Target, a PPOX class F420-dependent oxidoreductase: MGITNIASEKYLSFTTYRKDGTPKSTPVWIADLQDGTIGFTSASSSWKVKRLANNSSVLLQPSDARGKVKEGTEPVSATAVASTEDFSRVGGAVQKKYGMQFKAIMVFGKLMKLLGRGSGTDTAIIVTPL

Starting nanobody, numbered sequentially along its chain: EVQLAESGGGLVEPGGSLRLSCAASGRSFGSYLMGWGRQAPGKQRELVATIIMPLIIMYVDSVKGRFTISRDNAKNTVYLQMNSLKPEDTAVYYCNAYQWDEDGDFYISWGQGTQVTVSS

A model of the two together, with the target as the first chain:
Amino acid sequence: MGITNIASEKYLSFTTYRKDGTPKSTPVWIADLQDGTIGFTSASSSWKVKRLANNSSVLLQPSDARGKVKEGTEPVSATAVASTEDFSRVGGAVQKKYGMQFKAIMVFGKLMKLLGRGSGTDTAIIVTPL
Amino acid sequence: EVQLAESGGGLVEPGGSLRLSCAASGRSFGSYLMGWGRQAPGKQRELVATIIMPLIIMYVDSVKGRFTISRDNAKNTVYLQMNSLKPEDTAVYYCNAYQWDEDGDFYISWGQGTQVTVSS
Repeated sequence: MGITNIASEKYLSFTTYRKDGTPKSTPVWIADLQDGTIGFTSASSSWKVKRLANNSSVLLQPSDARGKVKEGTEPVSATAVASTEDFSRVGGAVQKKYGMQFKAIMVFGKLMKLLGRGSGTDTAIIVTPL
Repeated sequence: EVQLAESGGGLVEPGGSLRLSCAASGRSFGSYLMGWGRQAPGKQRELVATIIMPLIIMYVDSVKGRFTISRDNAKNTVYLQMNSLKPEDTAVYYCNAYQWDEDGDFYISWGQGTQVTVSS
């Protein structure tokens, strides 16, 4: 299963690794970036962004909204990088795919940032297949 | 983890009204951002209405002026008042709540759904 096949999924389980090799998986909302990569948005304050700074190797697997992987699927190996410069481009792609859901998350993230709780959604994560 | 329980669906004639309820239990932060989506036969699930800590309410254009989302914070319950119902509103209606993961990002939890059927 190549990156193009998983780009049509609504949710993916996205696995990053701690320094000790421990996997951490979360569901993510991806968009096809039309250049052989996929992307999603995240908070720059999140642990997945910090883990990517130390280890760019990731796994992706089709999942439900809660992150339970779909039976009969295999994980896809990739590399990922966080990029604040790409936030507007990737955010636009995600907003086009998810519409009001993405807008609601952006509004809520700004509110929580105002209350001193996190950075809000402010960075892109770009995923490149191996 | 948040638990969501919808109620209030049913069969109604065009022009009629229904009030859906969704009780949320579990993590308190999951209940700050709640809403409703719907899925008609053969179509993808779409968001219908979202309420963000009583200050901000969003609707999809097709329901503006007909549907009203509201919230009772004491009961941790979200309501969808649906007026002037049309056959195209026929769908399974799902409550949703956003939950934080340990990373500080959000994901959506959905309920089991309640059927709304609008037909003559």

All structures and outcomes below were predicted by a model, and none was measured in an experiment.

## Mutant 1

Given F29K, I52N and F106N, the model expected greatly diminished binding. It could not place the binder reliably. Binder Ile52 had rested against target Ala104, Val107 and Phe108, and binder Phe106 against target Ile105 and Phe108, while binder Phe29 had only grazed the target. Polar asparagines probably suited that hydrophobic helix poorly, though no replacement was tested alone.

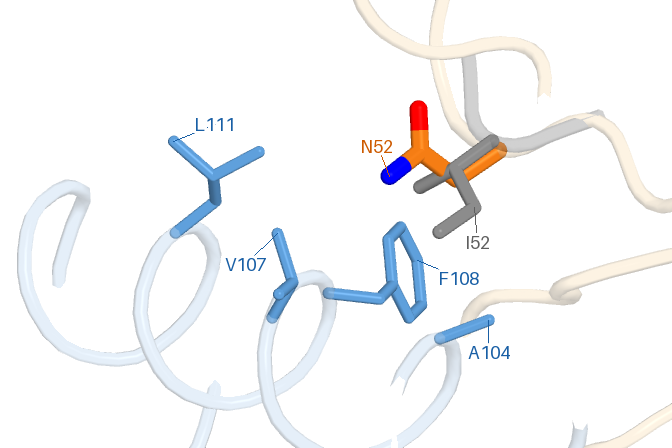
I52N beside target Ala104, Val107 and Phe108, with the old side chain gray, the new one orange and target residues blue. These views use one predicted model apiece and draw its polar contacts as dashes; the text goes by what most predictions agree on, which may be fewer bonds.

## Mutant 2

After I52F and D103Y, the modelled interface was plausibly far less stable. No dependable complex emerged. Tyrosine could not keep the salt bridges from binder Asp103 to target Lys48 and Arg51, and phenylalanine may have been too bulky for the place binder Ile52 held against the helix.

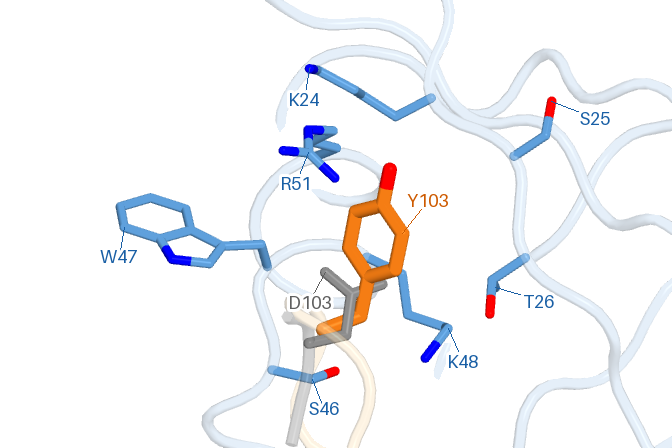
D103Y near target Trp47, Lys48 and Arg51.

## Mutant 3

I called F29W neutral for predicted binding. Binder Phe29, in CDR1, had brushed target Arg117, and tryptophan found no lasting contact, so the position seemed peripheral. Binder Tyr107 lost contact with target Pro27 at no evident cost. The starting design was kept.

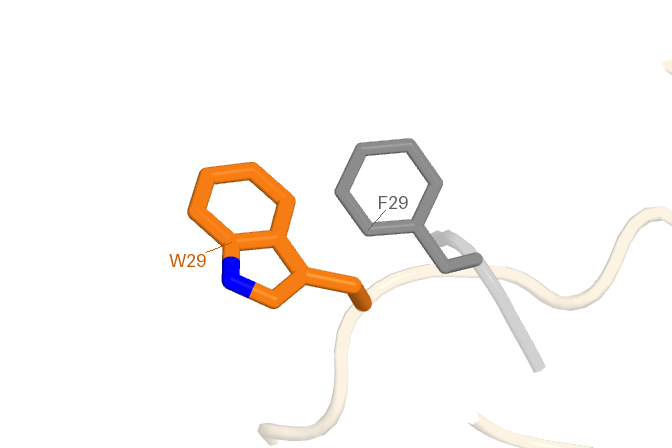
F29W, with the old binder laid onto the new pose and no target residue close enough to draw.

## Mutant 4

The Y32G, Y98L and Q99E variant looked like a better predicted binder than the best design so far. In CDR3, Gln99 had lacked a steady partner, whereas Glu99 formed a salt bridge with target Arg66. Binder Leu98 met target Phe108, where tyrosine had met Trp29 and Ile105, and binder position 32 remained marginal. Binder Val2 also gained a backbone hydrogen bond to target Arg66.

The new charge pair was a reasonable explanation, but it was not isolated. All three replacements were carried forward.

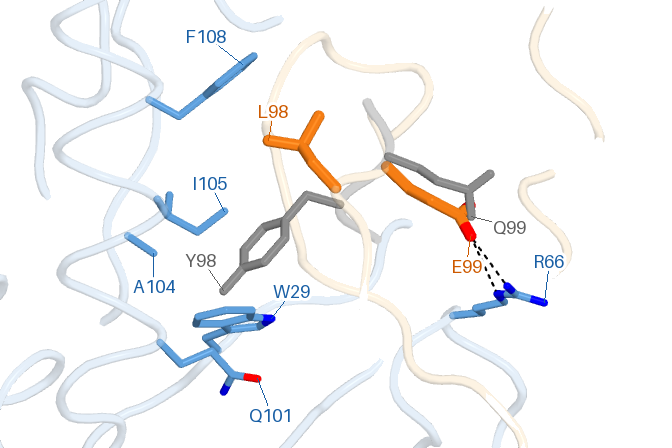
Y98L and Q99E with target Trp29, Arg66, Ile105 and Phe108.

## Mutant 5

With L55Q, D105L and F106P introduced, the computed verdict for binding was severe impairment. The binder's placement became uncertain. Its Asp105 had hydrogen-bonded to target Ser42 and the Ala43 backbone and paired with Lys48, which a leucine side chain could not do. Proline removed the ring of binder Phe106 and may have distorted CDR3. Binder Leu55 had no steady contact to lose.

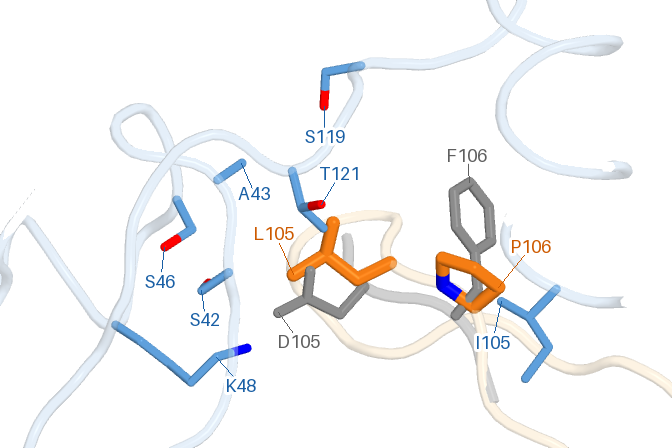
D105L and F106P near target Ser42, Ala43, Lys48 and Ile105.

## Mutant 6

Given M58F and G104N, the model expected much weaker binding. In CDR2, Met58 had lain against target Met100, but phenylalanine met Val107 instead. Binder Asn104 only skimmed target Trp47, and the salt bridge from binder Glu99 to target Arg66 disappeared. Losing glycine may have restricted the shape of CDR3, although the two effects could not be separated.

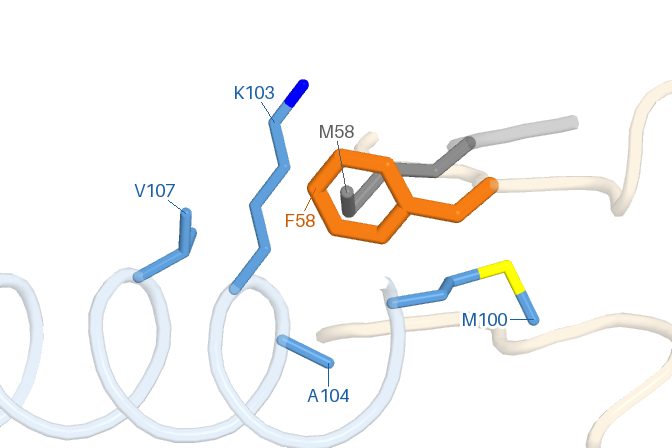
M58F beside target Met100, Lys103, Ala104 and Val107.

## Mutant 7

The predicted interface after M53L, D105W and S109Q was plausibly much less stable. The model settled on no clear arrangement. Binder Met53 had contacted target Met112, and binder Ser109 had lightly touched target Arg66. As in mutant 5, a hydrophobic residue displaced binder Asp105, which suggested, without proving, that its polar surroundings favored a small acid.

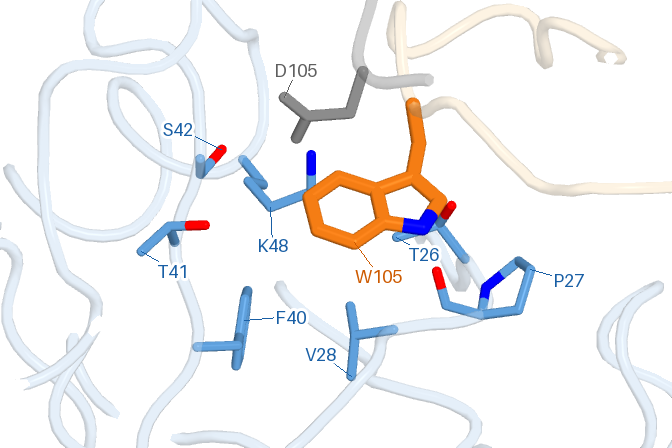
D105W among target Thr26, Ser42 and Lys48.

## Mutant 8

I called G32M, L98W and E102V a losing combination for predicted binding. Binder Met32 reached target Phe108 and Met112, binder Trp98 traded target Phe108 for Trp29, Gln101 and Ile105, and position 102 stayed at the fringe. Meanwhile, binder Val2, Leu33 and Tyr107 lost contacts with target Arg66, Ala104 and Trp29, respectively. The larger side chains may have gained their contacts by displacing others.

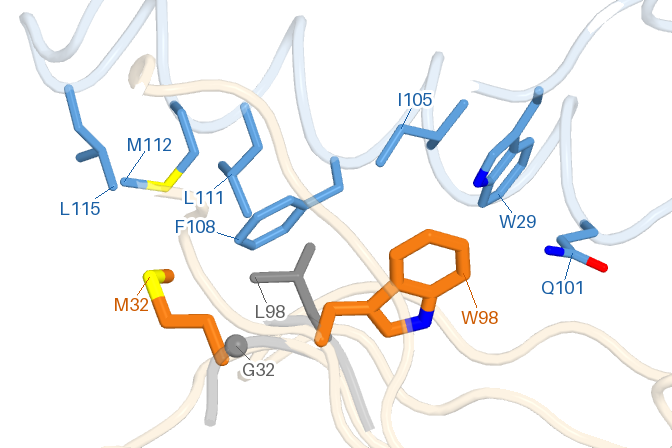
L98W and G32M with target Trp29, Gln101, Ile105, Phe108 and Met112.

## Mutant 9

In the model, the I108E variant looked like a better binder than the best design so far. Ile108, in CDR3, had leaned on target Trp29 and Ile105. Glutamate kept the Trp29 contact and added hydrogen bonds to target Tyr11 and Gln101, so this site apparently suited a carbon stem with a polar tip.

Elsewhere, binder Thr50 and Val60 reached target Met100, while some contacts lapsed, including binder Leu98 with target Phe108. I108E was carried forward.

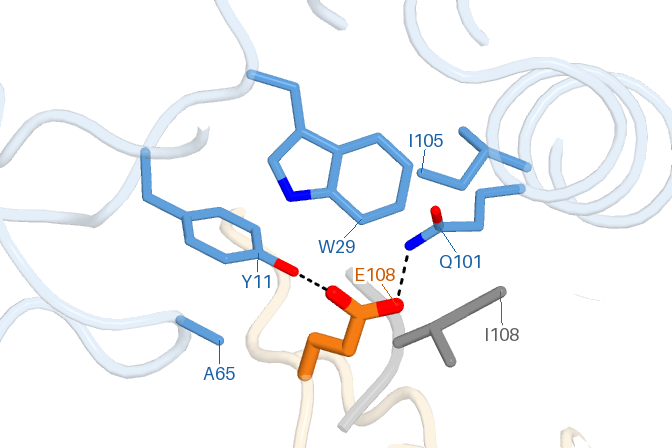
I108E beside target Tyr11, Trp29, Gln101 and Ile105.

## Mutant 10

With M58F and W100F introduced, the predicted verdict was essentially no change in binding. Binder Phe58 kept target Met100 and exchanged Lys103 for Ala104 and Val107. In CDR3, Phe100 retained tryptophan's contact with target Phe108 but lost Ile105. The replacements may have been individually mild or may have offset each other, and neither was kept.

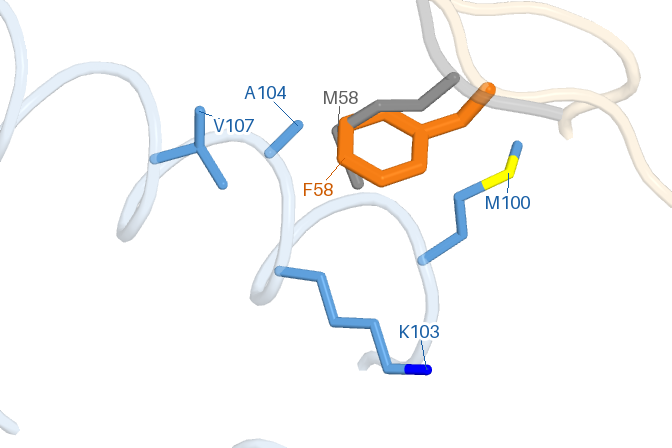
M58F near target Met100, Lys103, Ala104 and Val107.

## Mutant 11

Given F106L and E108D, the model expected roughly unaltered binding. Binder Leu106 covered target Trp29 and Ile105, as phenylalanine had. Binder Asp108 preserved the hydrogen bonds to target Tyr11 and Gln101 and added contact with Ala65. Chemical character seemed to matter more here than exact size. The pair was not carried forward.

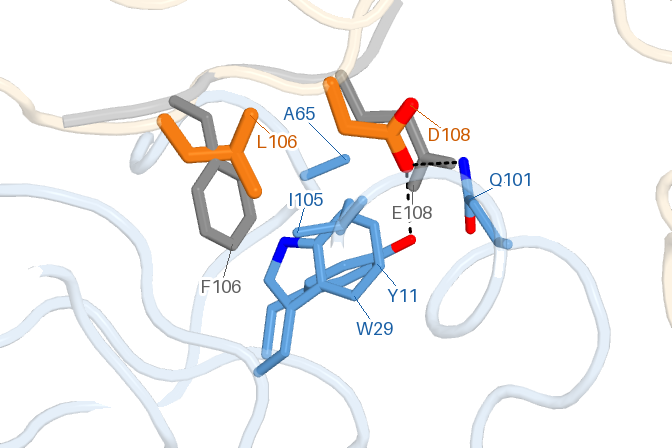
E108D and F106L with target Tyr11, Trp29, Ala65, Gln101 and Ile105.

## Mutant 12

After L33V and M58L, the computed interface was plausibly more stable. Val33, in CDR1, still met target Phe108, and binder Leu58 met target Met100 and Lys103, just as methionine had. These unchanged contacts did not explain the gain. Both replacements joined the best design so far.

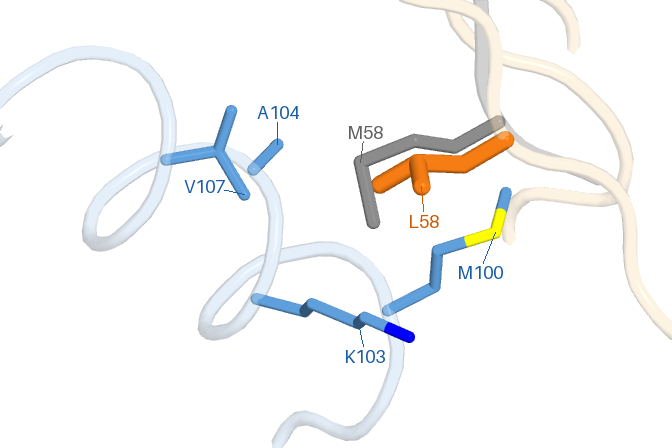
M58L beside target Met100 and Lys103.

## Mutant 13

I called L58R, D103G and S109G a heavy loss for predicted binding. Binder Arg58 gave up leucine's packing and brought a positive charge close to target Lys103, probably causing repulsion. Binder Gly103 kept its backbone hydrogen bond with target Trp47 but no longer nestled against it, and binder Gly109 lost serine's hydrogen bond to target Arg66. Any of these could have contributed.

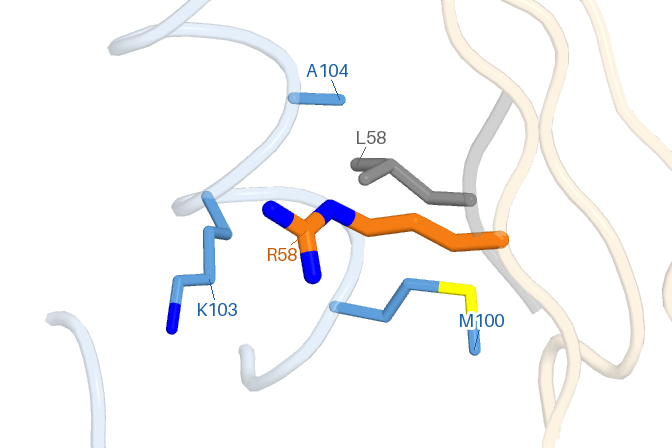
L58R near target Met100, Lys103 and Ala104.

## Mutant 14

The L58F variant looked like a worse predicted binder than the best design so far. The ring kept target Met100 and Lys103 and added Val107, and binder Asp103 gained a salt bridge with target Lys48. However, binder Val60 lost target Met100, and binder Asp105 lost target Thr26. This lone replacement suggested that the ring seated the binder less well than leucine, despite its wider reach.

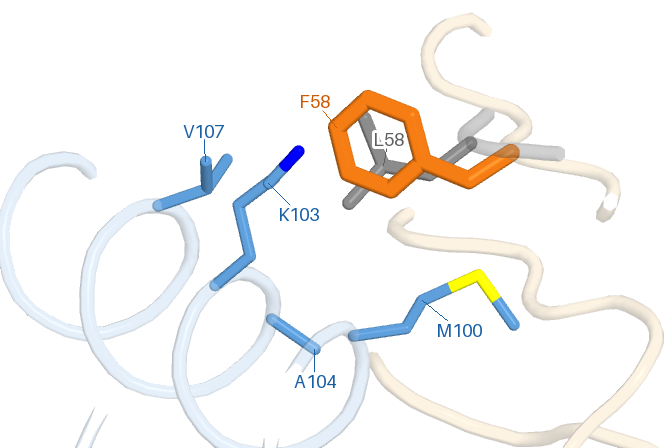
L58F with target Met100, Lys103 and Val107.

## Mutant 15

With I52T, L58M and F106V introduced, the modelled verdict for binding was impairment. Binder Thr52 kept target Phe108 but lost Ala104 and Val107, and binder Val106 kept target Ile105 but lost Trp29. Binder Met58 retained leucine's partners and added target Ala104. Thinner hydrophobic coverage from the smaller residues at 52 and 106 was a likely contributor.

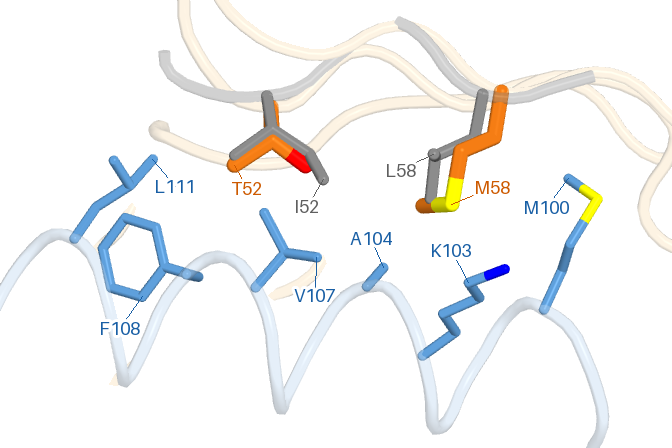
L58M and I52T along target Met100, Lys103, Ala104, Val107 and Phe108.

## Mutant 16

Given V33G, I56V and L58W, the model expected sharply diminished binding. Binder Gly33 lost target Phe108, binder Val56 scarcely reached target Val107, and binder Trp58 held target Met100 but not Lys103. The salt bridge from binder Glu99 to target Arg66 also vanished. Shrinking two side chains while enlarging another may have spoiled the fit along the helix.

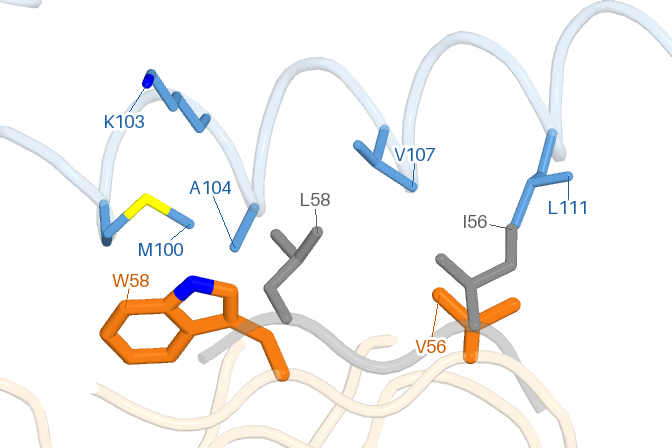
L58W and I56V beside target Met100, Lys103 and Val107.

## The overall best design

Mutant 12 was the overall best, carrying Y32G, L33V, M58L, Y98L, Q99E and I108E. It was predicted to bind far better than the starting nanobody, and the model was confident in its interface.

Final sequence: EVQLAESGGGLVEPGGSLRLSCAASGRSFGSGVMGWGRQAPGKQRELVATIIMPLIILYVDSVKGRFTISRDNAKNTVYLQMNSLKPEDTAVYYCNALEWDEDGDFYESWGQGTQVTVSS

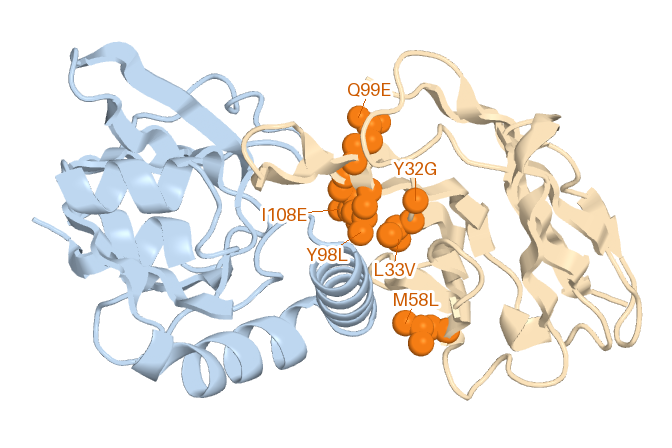
The whole final complex, with the target pale blue, the binder pale orange and side chains that differ from the start as orange spheres.

## What the predictions favored

The predictions favored hydrophobic coverage of the target's helical surface from Met100 to Met112. Binder Val33, Ile52, Ile56 and Leu58 supplied compact aliphatic side chains, supported by Leu47, Met53 and Val60. In CDR3, Leu98, Trp100 and Phe106 together covered target Trp29, Ile105 and Phe108, and leucine appeared tolerable at binder position 106.

Around that patch, the model favored acids with specific partners: binder Glu1 and Glu99 with target Arg66, binder Asp105 with target Lys48, and binder Glu108 with target Tyr11 and Gln101. Glu108 had the most direct support, and aspartate seemed able to substitute for it.

The predictions argued against exchanging binder Leu58 for phenylalanine. Less certainly, because the replacements came in groups, they also disfavored arginine or tryptophan at binder position 58, polar or aromatic residues at 52, glycine at 33, asparagine, proline or valine at 106, and removal of the acids at 103 and 105.